# Mutations in a minibinder against a Pseudoalteromonas hydrolase-domain protein

The target is a choloylglycine hydrolase/NAAA C-terminal domain-containing protein from Pseudoalteromonas.

Target sequence: MCTNFVITAIDLDTQKSNSNSSINAVIVGRTMEFGEQSVADGQIVILPKGDQPYSYGSTNAHHQYDIVGVNIKDDKAPVLANCLSDGMNEQGLTCGSLWLPGSEYITSSNFKENGIPVYLFNNWVLGNFSSTEKVKQAITSGDYHFYEVDGYPLPLHFPITDSAGKSIVVEFTSSDGLPSVYDNHVGVLTNAPTFPEQLANLNHMARLHKFSPYNPSQVQCPILSPQGEGYGLSGLPGDPIPASRFVKTAVLKQFATDAQAGYHIKTAKDAKTLAYHLINSVDLAKGVTRYGDAQSSTGSDYTQWIVVKDLTHGEYQIRKYDSPIPYTISFDAIKQQNFTQAQYIDVPNNIEALPLITSE

Starting binder sequence: MDFAEELRRDPGAFFFFMRLFLRYLAYRTPGPLGRDYRRLLELARARNPESREELLRAVERFPEEYRRAYERYFRR

The two are predicted to dock like this:
Amino acid sequence: MCTNFVITAIDLDTQKSNSNSSINAVIVGRTMEFGEQSVADGQIVILPKGDQPYSYGSTNAHHQYDIVGVNIKDDKAPVLANCLSDGMNEQGLTCGSLWLPGSEYITSSNFKENGIPVYLFNNWVLGNFSSTEKVKQAITSGDYHFYEVDGYPLPLHFPITDSAGKSIVVEFTSSDGLPSVYDNHVGVLTNAPTFPEQLANLNHMARLHKFSPYNPSQVQCPILSPQGEGYGLSGLPGDPIPASRFVKTAVLKQFATDAQAGYHIKTAKDAKTLAYHLINSVDLAKGVTRYGDAQSSTGSDYTQWIVVKDLTHGEYQIRKYDSPIPYTISFDAIKQQNFTQAQYIDVPNNIEALPLITSE
Amino acid sequence: MDFAEELRRDPGAFFFFMRLFLRYLAYRTPGPLGRDYRRLLELARARNPESREELLRAVERFPEEYRRAYERYFRR
Repeated sequence: MCTNFVITAIDLDTQKSNSNSSINAVIVGRTMEFGEQSVADGQIVILPKGDQPYSYGSTNAHHQYDIVGVNIKDDKAPVLANCLSDGMNEQGLTCGSLWLPGSEYITSSNFKENGIPVYLFNNWVLGNFSSTEKVKQAITSGDYHFYEVDGYPLPLHFPITDSAGKSIVVEFTSSDGLPSVYDNHVGVLTNAPTFPEQLANLNHMARLHKFSPYNPSQVQCPILSPQGEGYGLSGLPGDPIPASRFVKTAVLKQFATDAQAGYHIKTAKDAKTLAYHLINSVDLAKGVTRYGDAQSSTGSDYTQWIVVKDLTHGEYQIRKYDSPIPYTISFDAIKQQNFTQAQYIDVPNNIEALPLITSE
Repeated sequence: MDFAEELRRDPGAFFFFMRLFLRYLAYRTPGPLGRDYRRLLELARARNPESREELLRAVERFPEEYRRAYERYFRR
């Protein structure tokens, strides 16, 4: 299971703008819940621009931009170490892979040019583009062929966001294996069903309200009274299925970013703070969702790691399940290191909280 | 080298994708058959060369719906 969302920090000072808004920061949050130990062990990968240790189809990959992301780690399958499950580039473009049962690709073909294996889809986006519009144009041009290797299926869909706050979803849900590209005005993606179906489901939840319109006088019972705030959110899905997490994230994000009502996010710092609150609202502890049945239950999906990305300032934060704080990687720090080849960095886990009282 | 060749030459890749497939089936299959998929999943986690042939033989005994799912994941 996975949740991905976009928060745009804006300034509504119309006196200084040709339009009614200006963007101060674009923040993207993403959770990873898979329960497979290999995926749980994902490393930070830094891919410097230039020649890569892998190829797209039959041609060597050559990237225009530095990339930071999270790989698929399997000590027995080193080919996977370069396959990104999430990432961003130095131009403020981000792309991730979220599980989507039923994705269908064209299968392995001998492409001479422009063959992109789906395991490297994030790598291709982040290595070659600086905006969602250019990615959309490339995908819809017919010039590129996105394929799976015969016998190695990986059903995914891909949220892509840039530092201008533009977001798209790429899905492979057609029987011909060709991609569909959707504009993502909601700025949220989870797993199944398809993105259009998620939007239809969200539309059925339009009754939810940020105020508490409780009126006990409508029910003539003397013991009925307001018991607090939040009644406008009564009926918000609390369960962790993908459609419910989509609705929950979309609604909470909309209410917390209502700039016209004075609940707007102006700064990168405030957007990151909200991102962690939204991440916490969809967090899955071990054992909450289990496989199988009462006679055969083993394992569960849980939130193994999360990332918070500042596309405007070039910052990638990651937090593992057993850590209360994130680690930060900045493109400024990457440039200072002058890496000439791919870097694979384990993220510390099992971090304790900091003491408030340090004397004696 | 072509990425398809790199993937096929990596013996661990077979076991990784077999684990993804078996985990997906175990999610959707309660009861005794789901327990069989979990047993096969443990076999795929061991990553022994002998396990490859045992897993391939086990797939031939799957119900037709799941054999079609396997062919989608691990085409001939």

All structures and binding effects described here are computed predictions, not measurements.

## Design 1: Ala4 to Ile, Asp10 to Tyr, Pro30 to Arg

With the starting binder as parent and baseline, these mutations sharply lower predicted affinity. In the parent, Ala4 rests against target Val149, while Asp10, in a loop, lies along target Ala77, Pro78 and Val79 and hydrogen-bonds to the Val79 backbone. Binder Pro30 has no stable contact. The mutant cannot be placed reliably; losing the aspartate's hydrogen bond is a plausible cause, though not an isolated one.

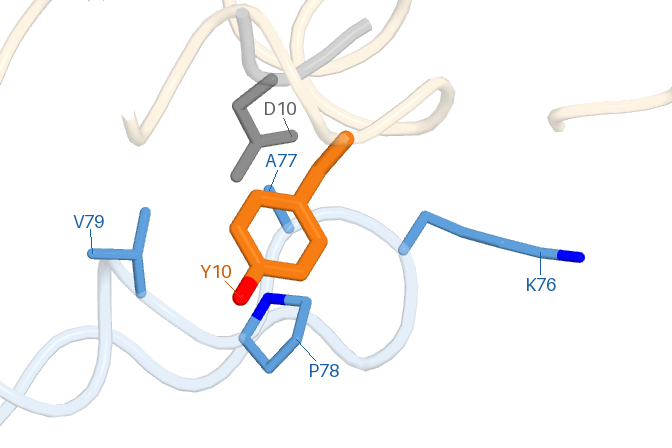
Binder Asp10 to Tyr beside target Lys76, Ala77, Pro78 and Val79, with the old side chain gray, the new one orange and target residues blue. Dashes in these pictures mark polar contacts in a single prediction; the text goes by what most predictions agree on, which may be fewer bonds.

## Design 2: Glu6 to Leu, Leu7 to Thr

The binder with this pair in helix 1 is predicted to underperform the parent by far, and its binding mode is uncertain. Binder Glu6 only grazes the target, whereas Leu7 nestles among target Tyr119, Val149 and Tyr152. A smaller, polar threonine probably fills that hydrophobic site poorly, although either mutation could contribute.

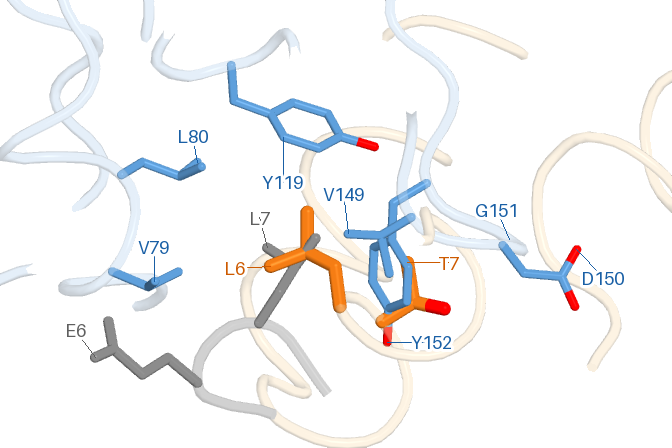
Binder Leu7 to Thr and Glu6 to Leu, overlaid on the parent's pose near target Val79, Tyr119, Val149 and Tyr152.

## Design 3: Leu7 to Phe

After Leu7 to Phe, the binder is expected to hold the target far more loosely than the parent does. No dependable complex emerges. Phenylalanine is still hydrophobic, so the result suggests that the space between target Tyr119, Val149 and Tyr152 also selects for size and shape.

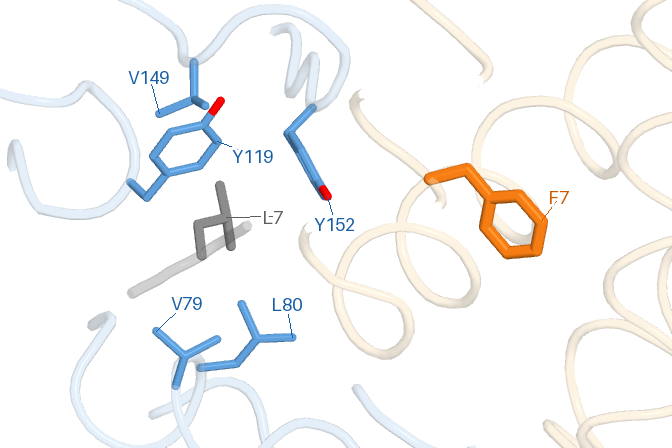
Binder Leu7 to Phe, overlaid on the parent's pose among target Val79, Leu80, Tyr119, Val149 and Tyr152.

## Design 4: Phe16 to Tyr, Arg72 to Tyr, Arg75 to Lys

Relative to the parent, these mutations greatly lower predicted affinity and leave the new contacts unresolved. The parent's Phe16, in helix 2, sits against target Ile72, Asp74 and Leu80. In helix 5, Arg72 contacts target Glu104 and Arg75 forms a salt bridge with target Asp150. Burying a hydroxyl at position 16 may be costly, but its effect cannot be separated from the others.

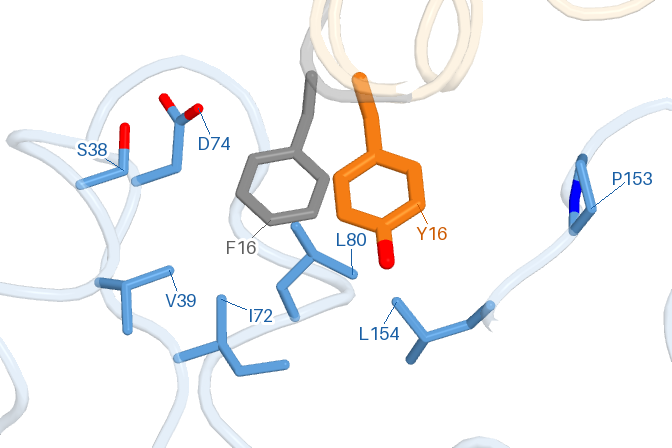
Binder Phe16 to Tyr, overlaid on the parent's pose near target Val39, Ile72, Asp74 and Leu80.

## Design 5: Arg35 to Met

The binder with Arg35 to Met matches the parent in predicted binding and is not carried forward. This helix 3 position gives up its hydrogen bond to target Gln295, while binder Tyr24 gains contact with target Trp99. The hydrogen bond appears dispensable, or the new packing offsets it.

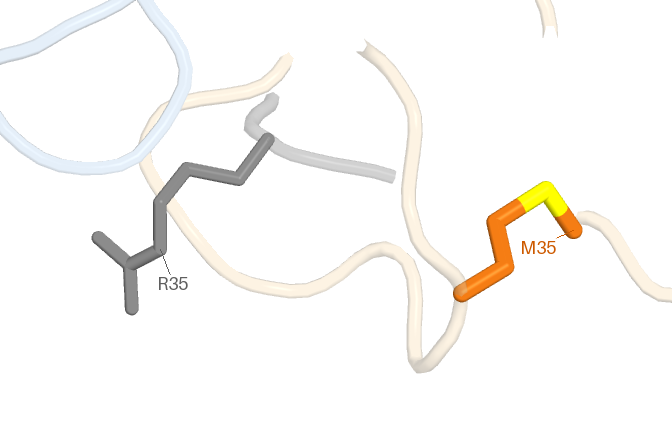
Binder Arg35 to Met, with the parent overlaid on the new pose and no target residue in range.

## Design 6: Phe17 to Leu

After Phe17 to Leu, the modelled binder holds the target more loosely than the parent does, with no well-defined placement. The original ring, in helix 2, meets target Leu80, Tyr119, Tyr152, Pro153 and Leu154. Leucine probably covers this broad hydrophobic patch less completely.

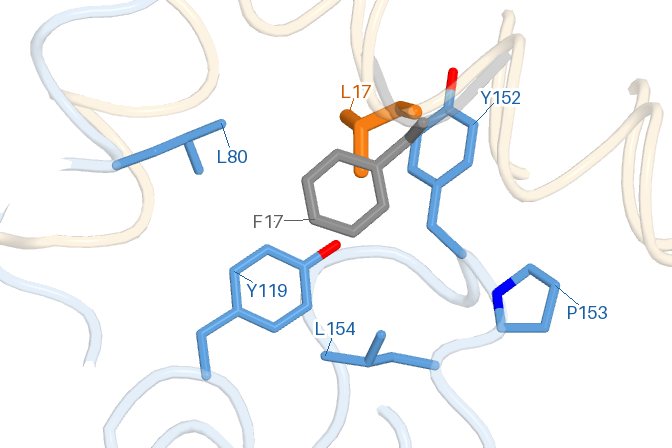
Binder Phe17 to Leu among target Leu80, Tyr119, Tyr152, Pro153 and Leu154.

## Design 7: Tyr24 to Glu

With the parent as the baseline, Tyr24 to Glu raises predicted affinity, and this design becomes the parent. The tyrosine, in helix 2, merely brushes target Pro101, and the glutamate touches target Trp99 just as lightly. These contacts do not explain the gain.

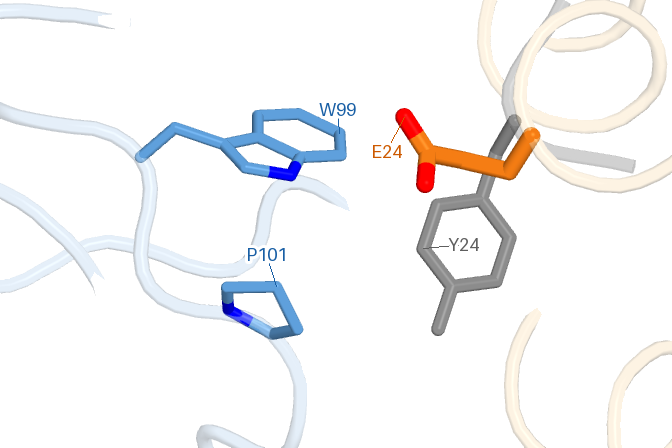
Binder Tyr24 to Glu beside target Trp99 and Pro101.

## Design 8: Tyr27 to Glu, Arg72 to Leu

The binder with both mutations falls far short of the parent in predicted binding, and its position on the target is unclear. The parent's Tyr27, in helix 2, lies against target Tyr291, while Arg72 now only skims target Glu148. Lost aromatic packing seems the likelier cause, though neither mutation is tested alone.

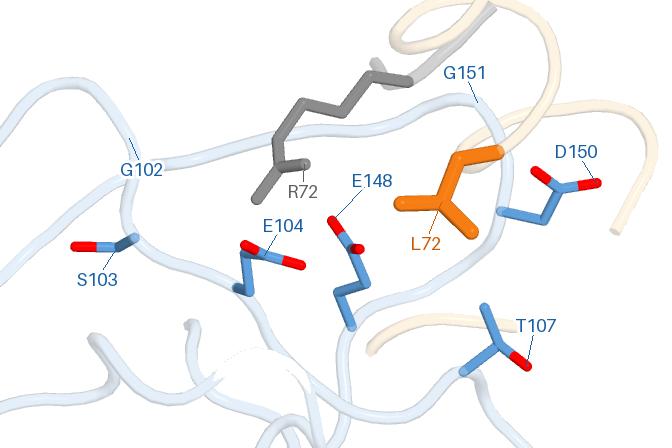
Binder Arg72 to Leu, overlaid on the parent's pose near target Glu104, Thr107, Glu148 and Asp150.

## Design 9: Glu6 to Arg, Leu20 to Lys

After these mutations, the binder's predicted hold is much looser than the parent's, and no trustworthy arrangement is found. Binder Glu6 is peripheral, but Leu20, in helix 2, presses against target Phe34 and Trp99. A charge beside those rings may be poorly solvated, although the arginine could also contribute.

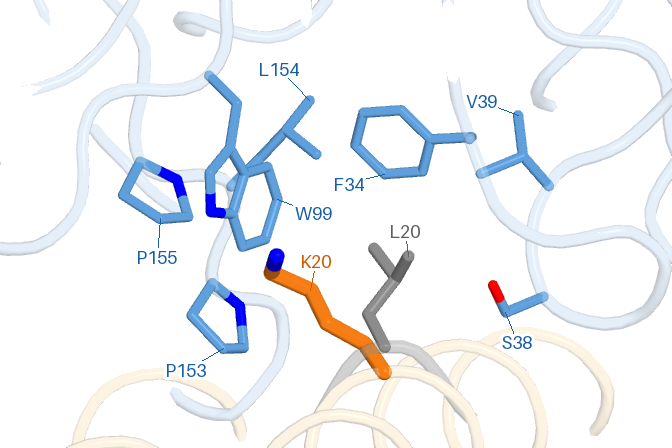
Binder Leu20 to Lys, overlaid on the parent's pose near target Phe34, Val39, Trp99 and Leu154.

## Design 10: Arg8 to Lys, Ala46 to Glu, Arg72 to Lys

These mutations keep predicted affinity near the parent's baseline and are not retained. Binder Lys8 settles against target Tyr152, which the arginine only grazes. Position 72 trades a glancing contact with target Glu148 for one with Glu104, and position 46 stays off the interface. Conserving charge at these marginal contacts appears to change little.

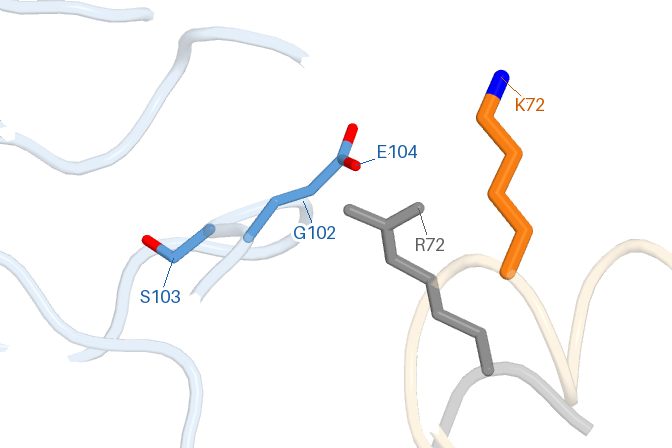
Binder Arg72 to Lys beside target Gly102, Ser103 and Glu104.

## Design 11: Glu24 to Tyr, Arg28 to Glu, Arg47 to Tyr

The binder with these mutations is predicted to match the parent, which stays in place. The restored Tyr24 packs against target Trp99 and Pro101, while position 28 loses a faint Pro101 contact. Loop position 47 gives up a salt bridge to target Asp74 and contact with Lys76. Binder Ala13 also parts from target Tyr152, and Arg38 from target Gly292 and Asp293. Gains and losses may cancel, and the advantage of Glu24 may depend on its neighbors.

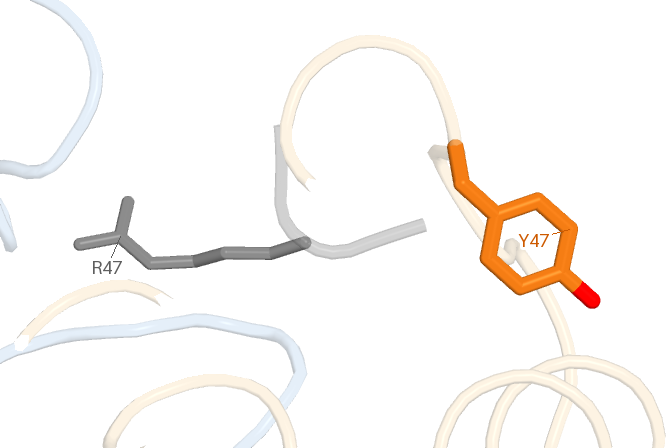
Binder Arg47 to Tyr, with the parent overlaid on the new pose and no target residue in range.

## Design 12: Arg19 to Gln, Tyr27 to His

After these helix 2 mutations, the binder is expected to hold on about as tightly as the parent, and neither is kept. Position 19 exchanges its salt bridge with target Asp74 for a light touch on target Ser38. Binder His27 still lies against target Tyr291, suggesting that another ring can stand in for tyrosine.

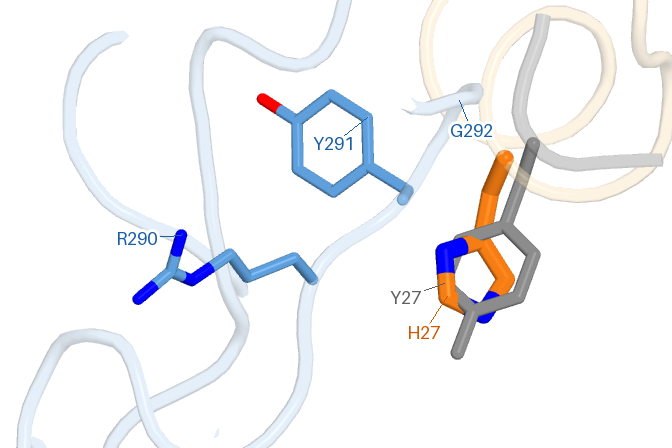
Binder Tyr27 to His beside target Arg290, Tyr291 and Gly292.

## Design 13: Ala13 to Gly, Phe16 to Leu, Gly31 to Gln

Against the parent baseline, these mutations steeply lower computed affinity, leaving no reliable model of the complex. The parent's Ala13 contacts target Tyr152, Phe16 meets target Ile72, Asp74 and Leu80, and loop residue Gly31 hardly reaches target Asp293. The smaller side chains may leave gaps, and glycine may destabilize helix 2, but no single cause is established.

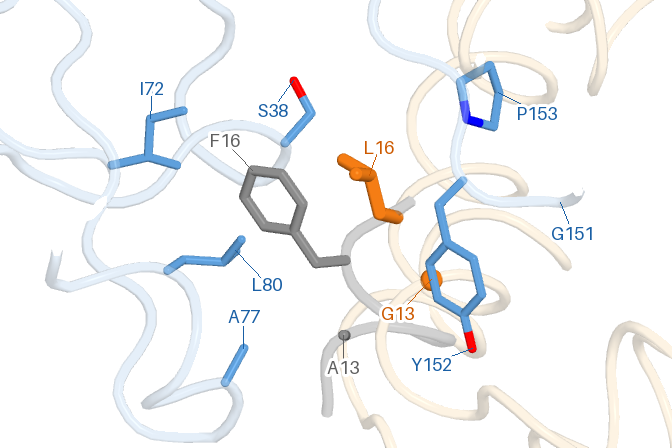
Binder Phe16 to Leu and Ala13 to Gly, overlaid on the parent's pose near target Ile72, Leu80 and Tyr152.

## Design 14: Tyr73 to Val, Phe74 to Leu

The binder with this pair is predicted to outbind the parent and replaces it. Binder Val73 packs against target Asp150, whereas the tyrosine only brushes target Gly151 and Tyr152. Position 74 has no persistent contact before or after, and binder Tyr27 gains a hydrogen bond to target Thr289. Together, the smaller side chains may let helix 5 seat better.

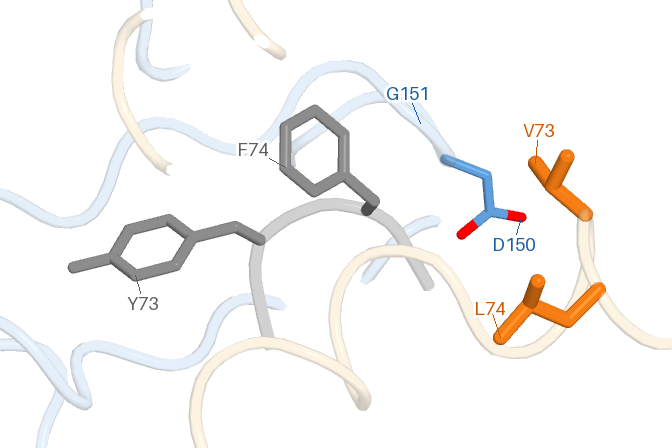
Binder Tyr73 to Val and Phe74 to Leu near target Asp150 and Gly151, with the parent overlaid on the new pose.

## Design 15: Phe15 to Tyr, Arg45 to Asn, Arg72 to Lys

After these mutations, the modelled binder holds the target more tightly than the parent does, and all three are carried forward. Position 72 still packs against target Asp150, but swaps its salt bridge there and its hydrogen bond to target Thr107 for a backbone hydrogen bond to Asp150. The backbone of binder Glu71 now bonds to that aspartate too, and binder Arg8 and Glu24 gain packing against target Tyr152 and Pro101, respectively.

Meanwhile, binder positions 45 and 19 lose salt bridges to target Glu36, Arg23 loses contact with target Phe34, and position 15 stays off the interface. Backbone bonding may outweigh these losses, but no single mutation can be credited.

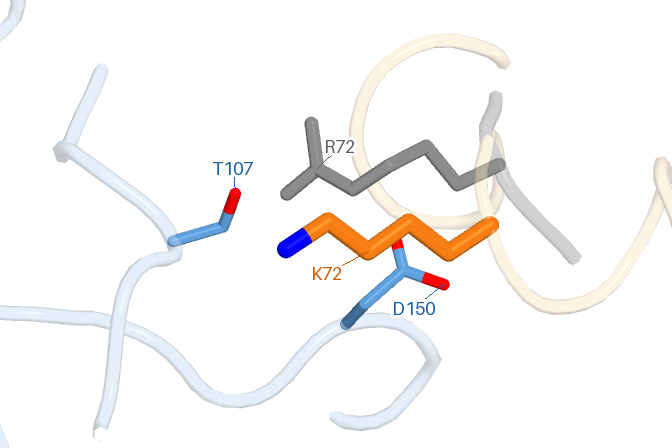
Binder Arg72 to Lys beside target Thr107 and Asp150.

## Design 16: Ala69 to Leu

With the parent as the baseline, Ala69 to Leu greatly lowers predicted affinity. The alanine sits against target Pro153, and its backbone hydrogen-bonds to that of target Gly151. Leucine keeps neither contact. The backbone bonds from binder Glu71 and Lys72 to target Asp150 also disappear, as does the contact of Phe16 with target Val39. The larger side chain probably pushes helix 5 off the target loop.

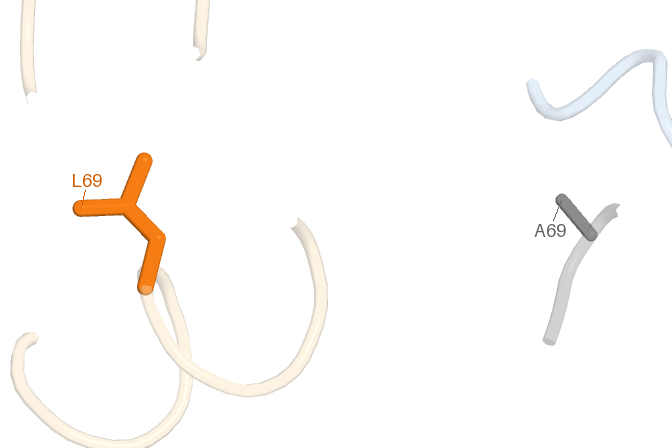
Binder Ala69 to Leu, with the parent overlaid on the new pose and no target residue in range.

## What the predictions favor

Design 15 is the best overall, with far stronger predicted binding than the starting binder. It carries Phe15 to Tyr, Tyr24 to Glu, Arg45 to Asn, Arg72 to Lys, Tyr73 to Val and Phe74 to Leu.

Final binder sequence: MDFAEELRRDPGAFYFFMRLFLRELAYRTPGPLGRDYRRLLELANARNPESREELLRAVERFPEEYRRAYEKVLRR

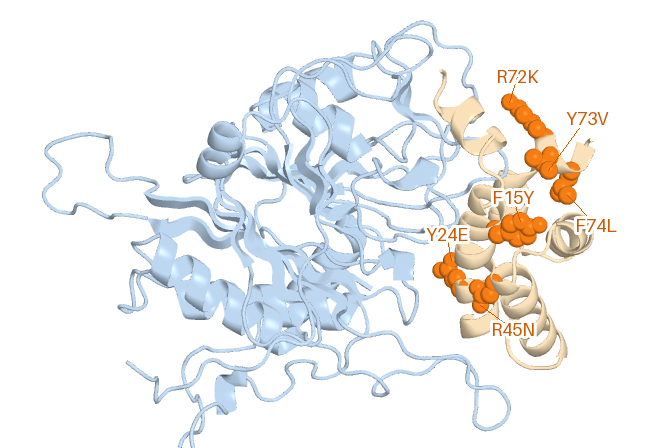
The final complex, with the target pale blue, the binder pale orange and side chains that differ from the start as orange spheres.

The predictions favor a closely fitted hydrophobic core. Binder Leu7 and Phe17, alongside the untested Phe3, cover the patch around target Tyr119, with leucine preferred at position 7 and an aromatic ring at 17. Combined mutations suggest, less firmly, keeping binder Phe16 against target Ile72 and Leu80, a nonpolar Leu20 against target Phe34 and Trp99, Asp10 at the target Val79 backbone, and a ring at position 27 against target Tyr291.

In helix 5, the models favor a small residue at 69 and backbone hydrogen bonds to target Asp150 and Gly151, with valine and leucine jointly preferred over aromatics at 73 and 74. Glutamate at binder position 24 helps for unclear reasons, while the polar contacts of binder Arg19, Arg35 and Arg47 each appear expendable. The changes to avoid are resizing the core side chains, introducing polar or charged groups among them, and adding bulk at position 69.